Q: The site holds a lone methionine, on a strand near a lysine-rich loop of the YjdM C-terminal domain-containing protein. What suits a nanobody aimed there?

Target: MDVKDSNGNLLAEGDSVTLIKDLKVKGSSLTLKRGTVVKNIRLTNSPAEIEGRAGGSTMVLKTEFLKKA

Starting nanobody: EVQLVESGGGLVQPGRSLTLSCAASGSTLSNGAMGWYRQAPGKQRELVAAILGSSTYDADSVKGRFTISRDNAKNSIYLQMNSLRPEDTALYYCARLILDSDDPAYWGQGTQVTVSS

A: Each variant is compared with the incumbent, the best design so far. All structures and binding changes are computed from modelled interfaces, not measured.

Q: What does R96Y do in the nanobody's CDR3?

A: The starting design has no reliable pose, so neither Arg96 nor any other residue has assignable contacts. Predicted binding is about unchanged, and the placement stays uncertain.

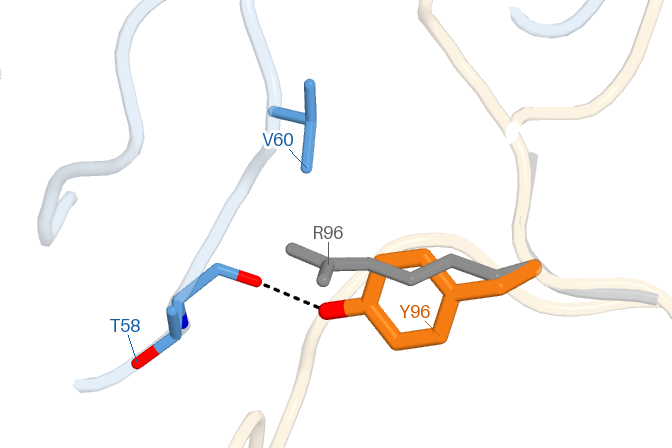
R96Y near target Thr58 and Val60, old binder overlaid on the new pose, with the old side chain gray, the new orange and target residues blue. These views use one predicted model apiece and draw its polar contacts as dashes; only those that persist from model to model count as bonds in the text.

Q: And S54D, in CDR2?

A: The prediction holds level. The added negative charge leaves the pose unresolved.

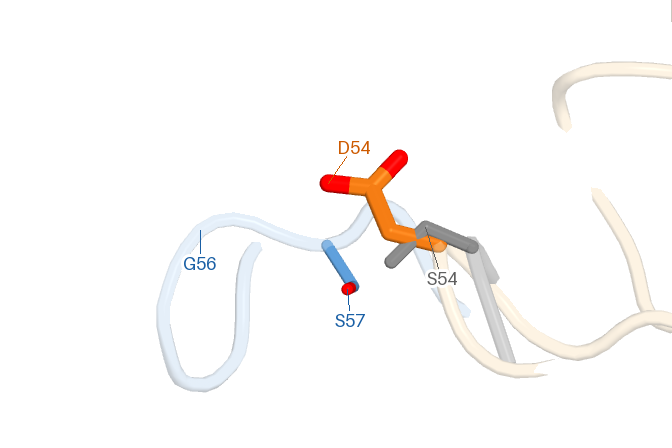
S54D with target Gly56 and Ser57.

Q: What about L52Y+R96S, spanning CDR2 and CDR3?

A: A predicted loss, with no dependable contacts to explain it.

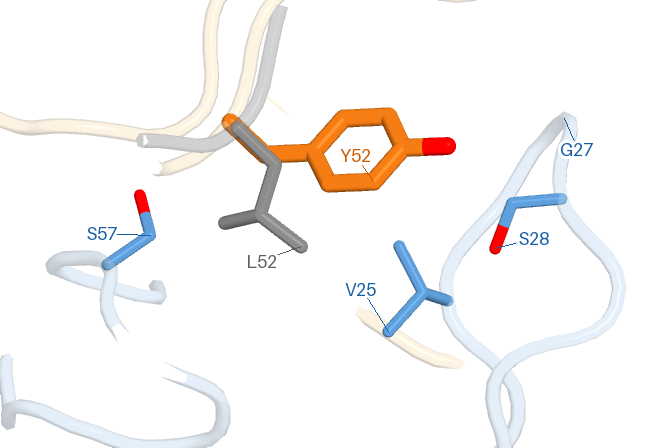
L52Y with target Val25, Gly27, Ser28 and Ser57, old binder overlaid.

Q: A50G+L97T, in the same loops?

A: This also gives a predicted loss. Both mutations reduce nonpolar surface, but without a settled pose that explanation is a guess.

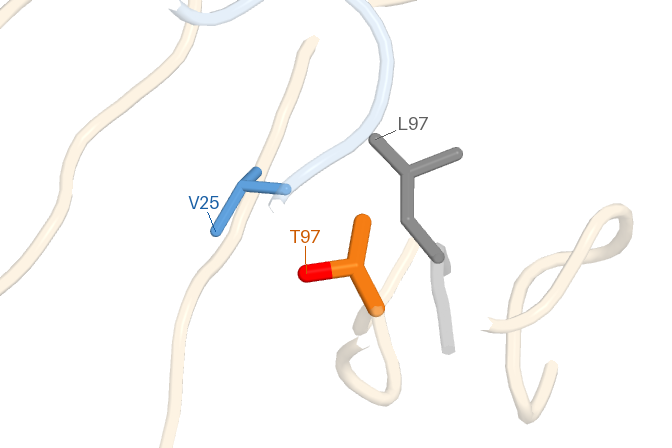
L97T with target Val25.

Q: How does T56I fare in CDR2?

A: It is a predicted tie and is not kept. Ile56 only grazes target Leu30, perhaps too lightly to matter.

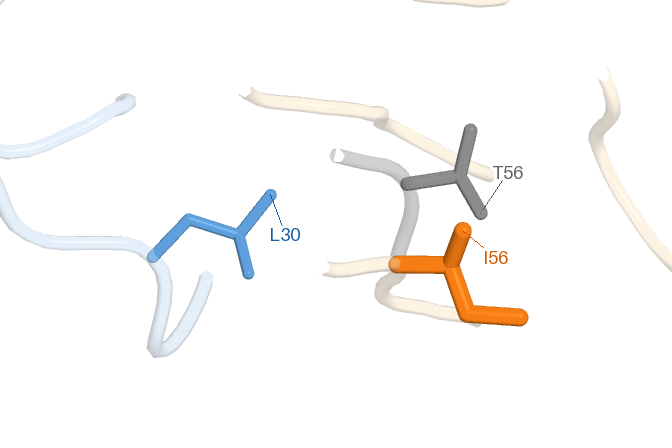
T56I with target Leu30.

Q: Does L99W, a larger CDR3 side chain, change things?

A: It brings a predicted loss. The tryptophan cannot be placed reliably, so the cause is unclear.

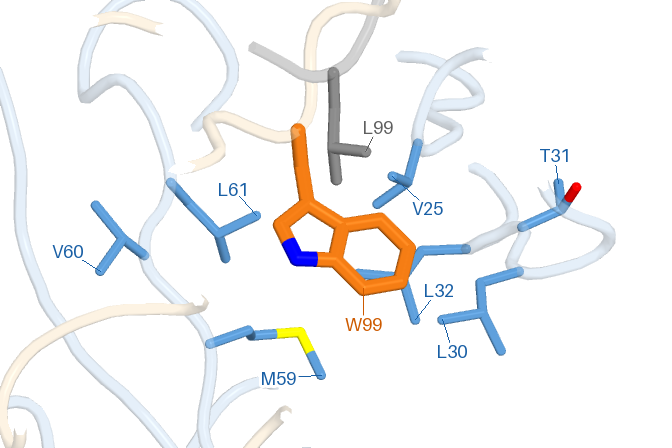
L99W with target Val25, Leu32 and Met59.

Q: S55I+D100Q, in CDR2 and CDR3?

A: Another predicted loss, again with no trustworthy pose to interpret. The start remains the incumbent.

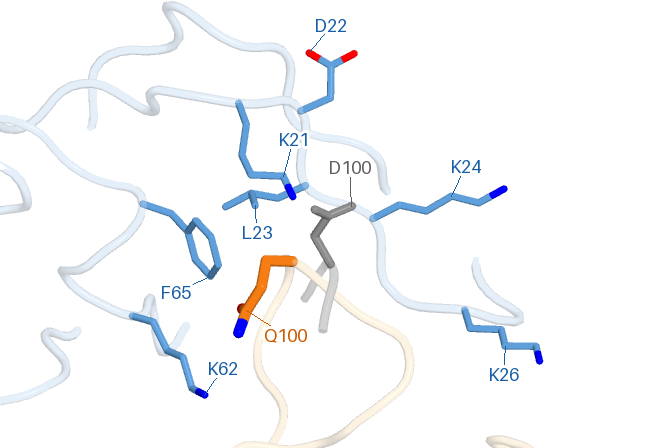
D100Q with target Lys21, Leu23 and Lys24.

Q: What about A33V+S55R, in CDR1 and CDR2?

A: The pair yields a predicted gain and becomes the incumbent, now with a defined pose. Val33 brushes target Val25 and Met59, while Arg55 hydrogen-bonds to the backbone of target Thr31. Extra nonpolar bulk and a long hydrogen-bond donor may both help, but their effects cannot be separated.

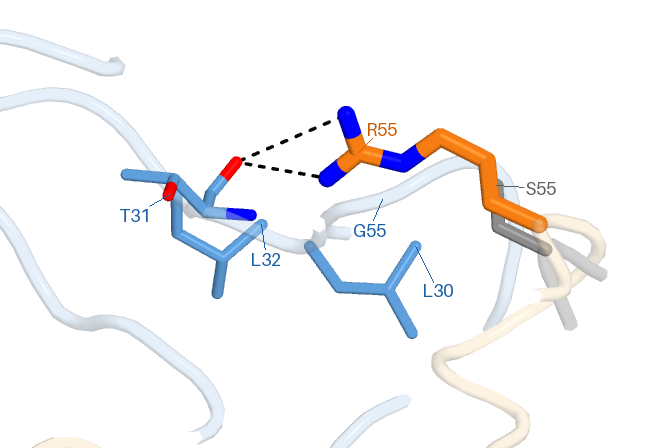
S55R with target Leu30, Thr31, Leu32 and Gly55.

Q: And D100A, in CDR3?

A: Asp100 forms a salt bridge with target Lys21, rests against Leu23 and shares a backbone hydrogen bond with Lys24. Alanine causes a large predicted loss. The pose becomes uncertain, suggesting that the carboxylate helps anchor the nanobody to this basic loop.

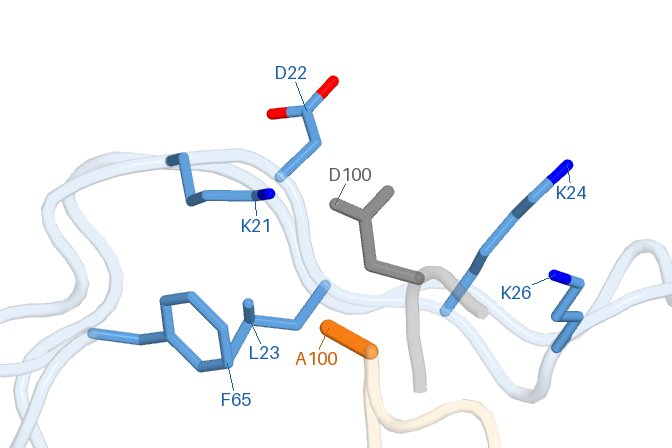
D100A with target Lys21, Leu23 and Lys24.

Q: What happens with Y57R, in CDR2?

A: Tyr57 hydrogen-bonds to the backbone of target Gly27 and lies against Ser28 and Leu30. The result is a predicted loss, with no clear pose. Arginine can donate hydrogen bonds, but probably cannot replace the ring's packing.

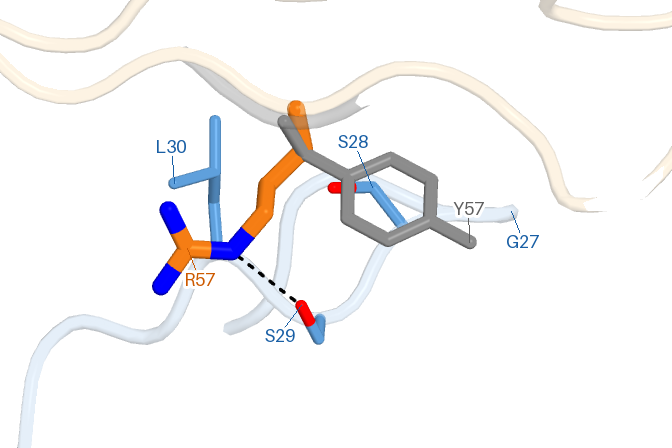
Y57R with target Gly27, Ser28 and Leu30.

Q: L97I, in CDR3?

A: Leu97 sits against target Val25. The swap produces a predicted gain and is carried forward. Ile97 meets the same valine, so the contacts do not explain it; branching nearer the backbone might improve the fit.

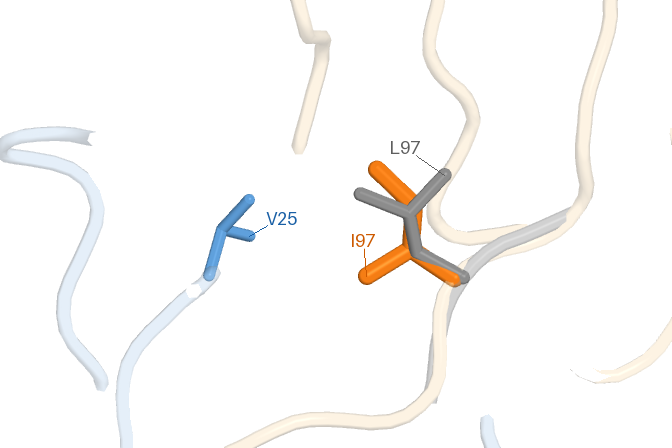
L97I with target Val25, old binder overlaid.

Q: How about N31R+D102L, in CDR1 and CDR3?

A: Asn31 uses its backbone to hydrogen-bond with target Ser57 and Thr58, and Asp102 pairs with target Lys26. The predicted loss is large, and no reliable pose remains. Removing the salt bridge is a plausible cause, though the bulky arginine could contribute.

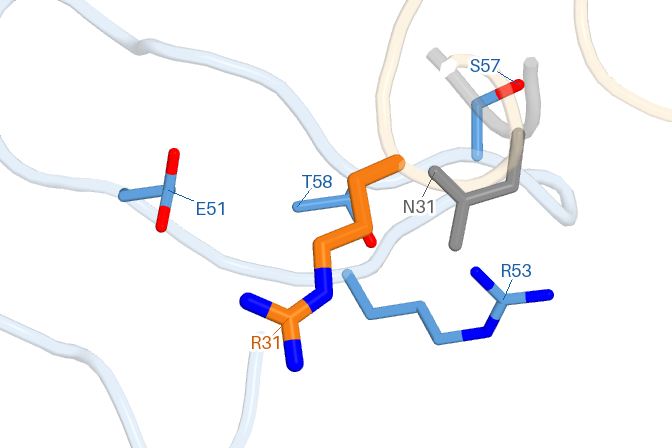
N31R overlaid on the earlier pose, with target Glu51, Arg53, Ser57 and Thr58.

Q: And L52D+D100V?

A: Leu52 nestles against target Leu30, Leu32 and Gly55, while Asp100 holds target Lys21, Leu23 and Lys24. A large predicted loss follows, leaving the placement uncertain. Putting charge into a nonpolar patch and deleting a salt bridge could each be costly.

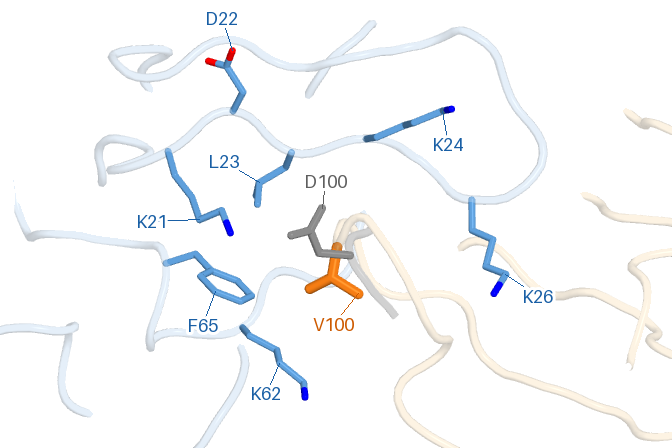
D100V with target Lys21, Leu23, Lys24 and Phe65.

Q: What does N31Q+L52V do?

A: Asn31 bonds to target Ser57 and Thr58, and Leu52 touches target Leu30, Leu32 and Gly55. Together the mutations give a large predicted loss. Gln31 keeps only the Thr58 bond, and Val52 reaches only Leu30. Binder Leu99 trades target Met59 for Leu61, and binder Ile98 picks up target Val60. Side-chain length seems to matter at one or both mutated positions.

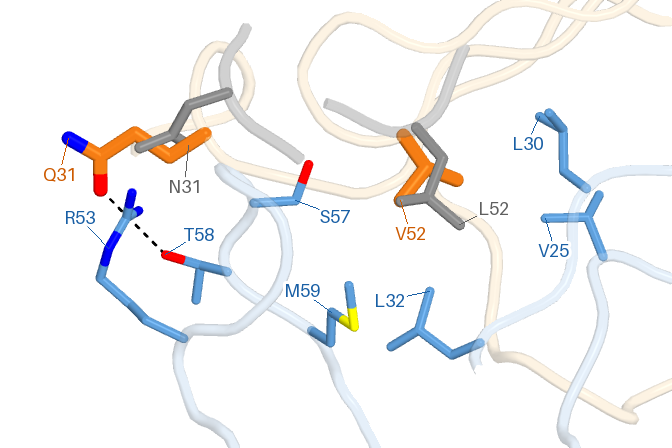
N31Q+L52V with target Leu30, Leu32, Ser57 and Thr58.

Q: A50I+G53Q, both in CDR2?

A: Ala50 skims target Val25 and Leu30, and the Gly53 backbone hydrogen-bonds to target Ser57. Here too the predicted loss is large. Ile50 presses on Val25, but Gln53 merely brushes target Gly56 and Ser57. Binder Val33 gains a backbone bond to target Thr58, and binder Arg96 a salt bridge to target Glu51 plus contact with Val60. However, binder Asn31 loses Ser57, and binder Leu52 loses target Leu32 and Gly55. The added bulk probably shifts the interface at a cost the new contacts cannot repay.

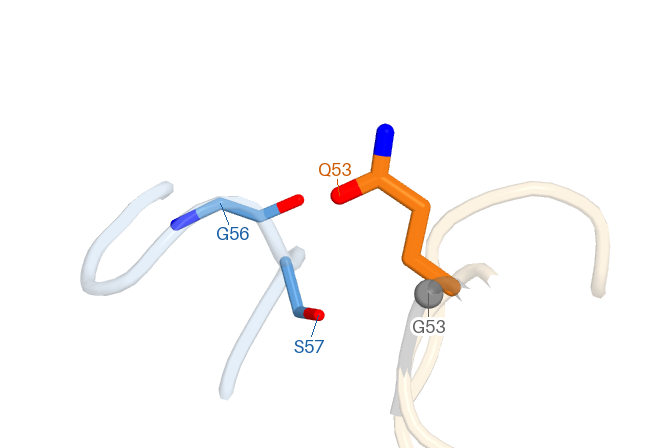
G53Q with target Gly56 and Ser57, old binder overlaid.

Q: What about L29I+R96Y, in CDR1 and CDR3?

A: Leu29 has no consistent target contact, and Arg96 hydrogen-bonds to the backbone of target Thr58. A predicted gain makes this the incumbent. Ile29 still lacks a partner, Tyr96 leans on target Val60, and binder Ile98 adds contact with target Lys62. Aromatic packing on the strand may help, but R96Y alone is neutral in the starting design, so the gain could depend on the intervening mutations or on Ile29.

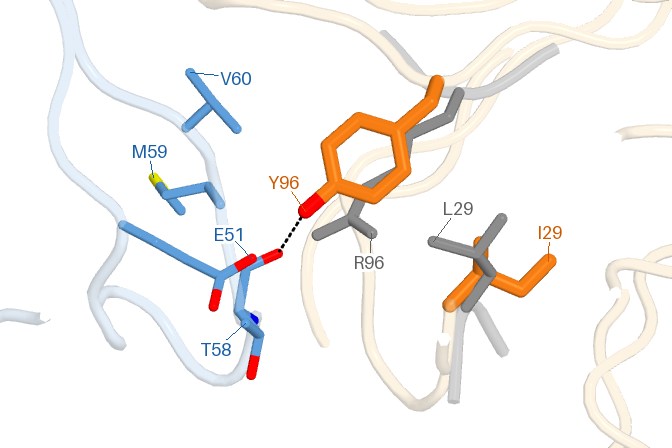
L29I+R96Y with target Glu51, Thr58, Met59 and Val60.

Q: And N31L+Y57P?

A: Asn31 bonds to target Ser57 and Thr58, while Tyr57 engages target Gly27, Ser28 and Leu30. The variant shows a large predicted loss. Leu31 has no stable contact, and Pro57 retains only Leu30. Binder Gly32 takes over the Thr58 bond, and binder Leu47 and Arg55 reach target Gly27 and Leu30, respectively. Binder Leu52 and Leu99, though, lose target Gly55 and Met59. Both mutated loops probably sit differently, and either could be responsible.

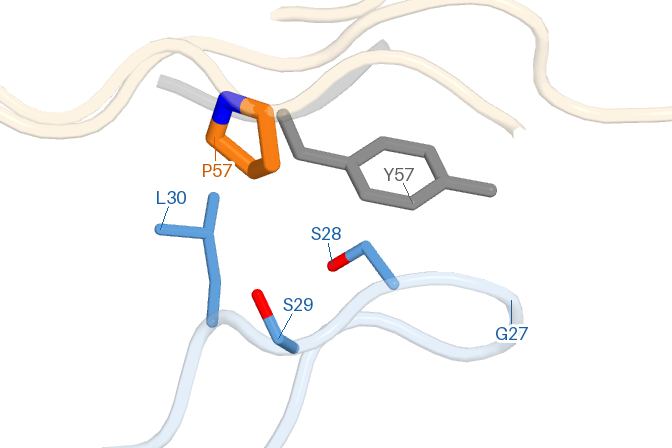
Y57P with target Gly27, Ser28 and Leu30.

Q: How does I98L+L99R fare in CDR3?

A: Ile98 lies on target Val60 and Lys62, and Leu99 sits among target Leu23, Lys24, Val25, Leu32 and Met59. The outcome is a large predicted loss, without a dependable pose. Arginine likely suits that mostly nonpolar pocket poorly, although its effect is not isolated.

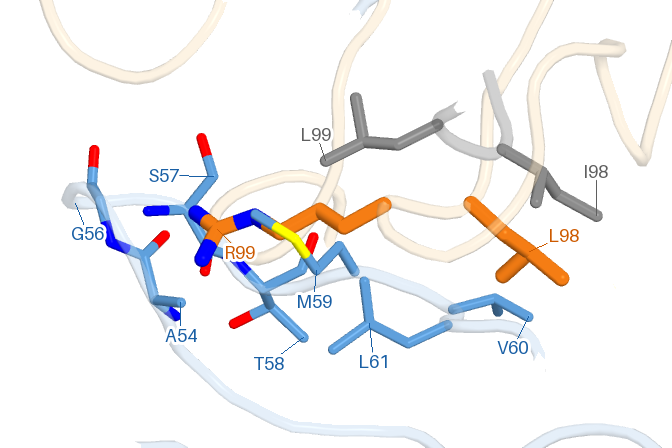
I98L+L99R overlaid on the earlier pose, with target Met59, Val60 and Leu61.

Q: Which design is best overall?

A: The one carrying L29I+A33V+S55R+R96Y+L97I. It shows a large predicted gain over the start, with moderate confidence in its modelled interface.

Final nanobody: EVQLVESGGGLVQPGRSLTLSCAASGSTISNGVMGWYRQAPGKQRELVAAILGSRTYDADSVKGRFTISRDNAKNSIYLQMNSLRPEDTALYYCAYIILDSDDPAYWGQGTQVTVSS

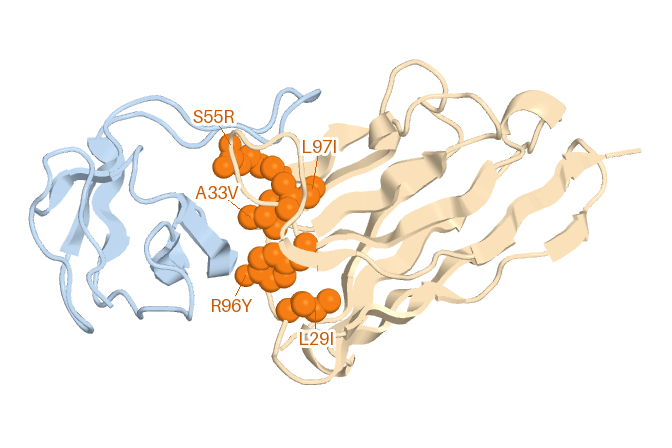
The final complex, with the target pale blue, the binder pale orange and the mutated side chains as orange spheres.

Q: So what does this target want from a binder?

A: The predictions favor a nonpolar center with acidic partners for the lysine-rich loop. In CDR3, that means leucine at 99 in the pocket by target Met59, isoleucine at 97 on target Val25, and Tyr96 and Ile98 over target Val60. Binder Asp100 and Asp102 pair with target Lys21 and Lys26, with the clearest evidence for Asp100.

In CDR2, they favor leucine at 52 and tyrosine at 57 around target Leu30, with Arg55 reaching the backbone of target Thr31. Binder Val33 adds packing on Met59, while binder Asn31 and Gly53 supply backbone bonds to the target strand at Ser57 and Thr58.

They disfavor removing the acid at 100 or replacing Tyr57 with arginine. Judging from paired mutations, they also disfavor charge at 52 or 99, a shorter side chain at 52, bulk at 50 and 53, and replacing Asn31 or Asp102.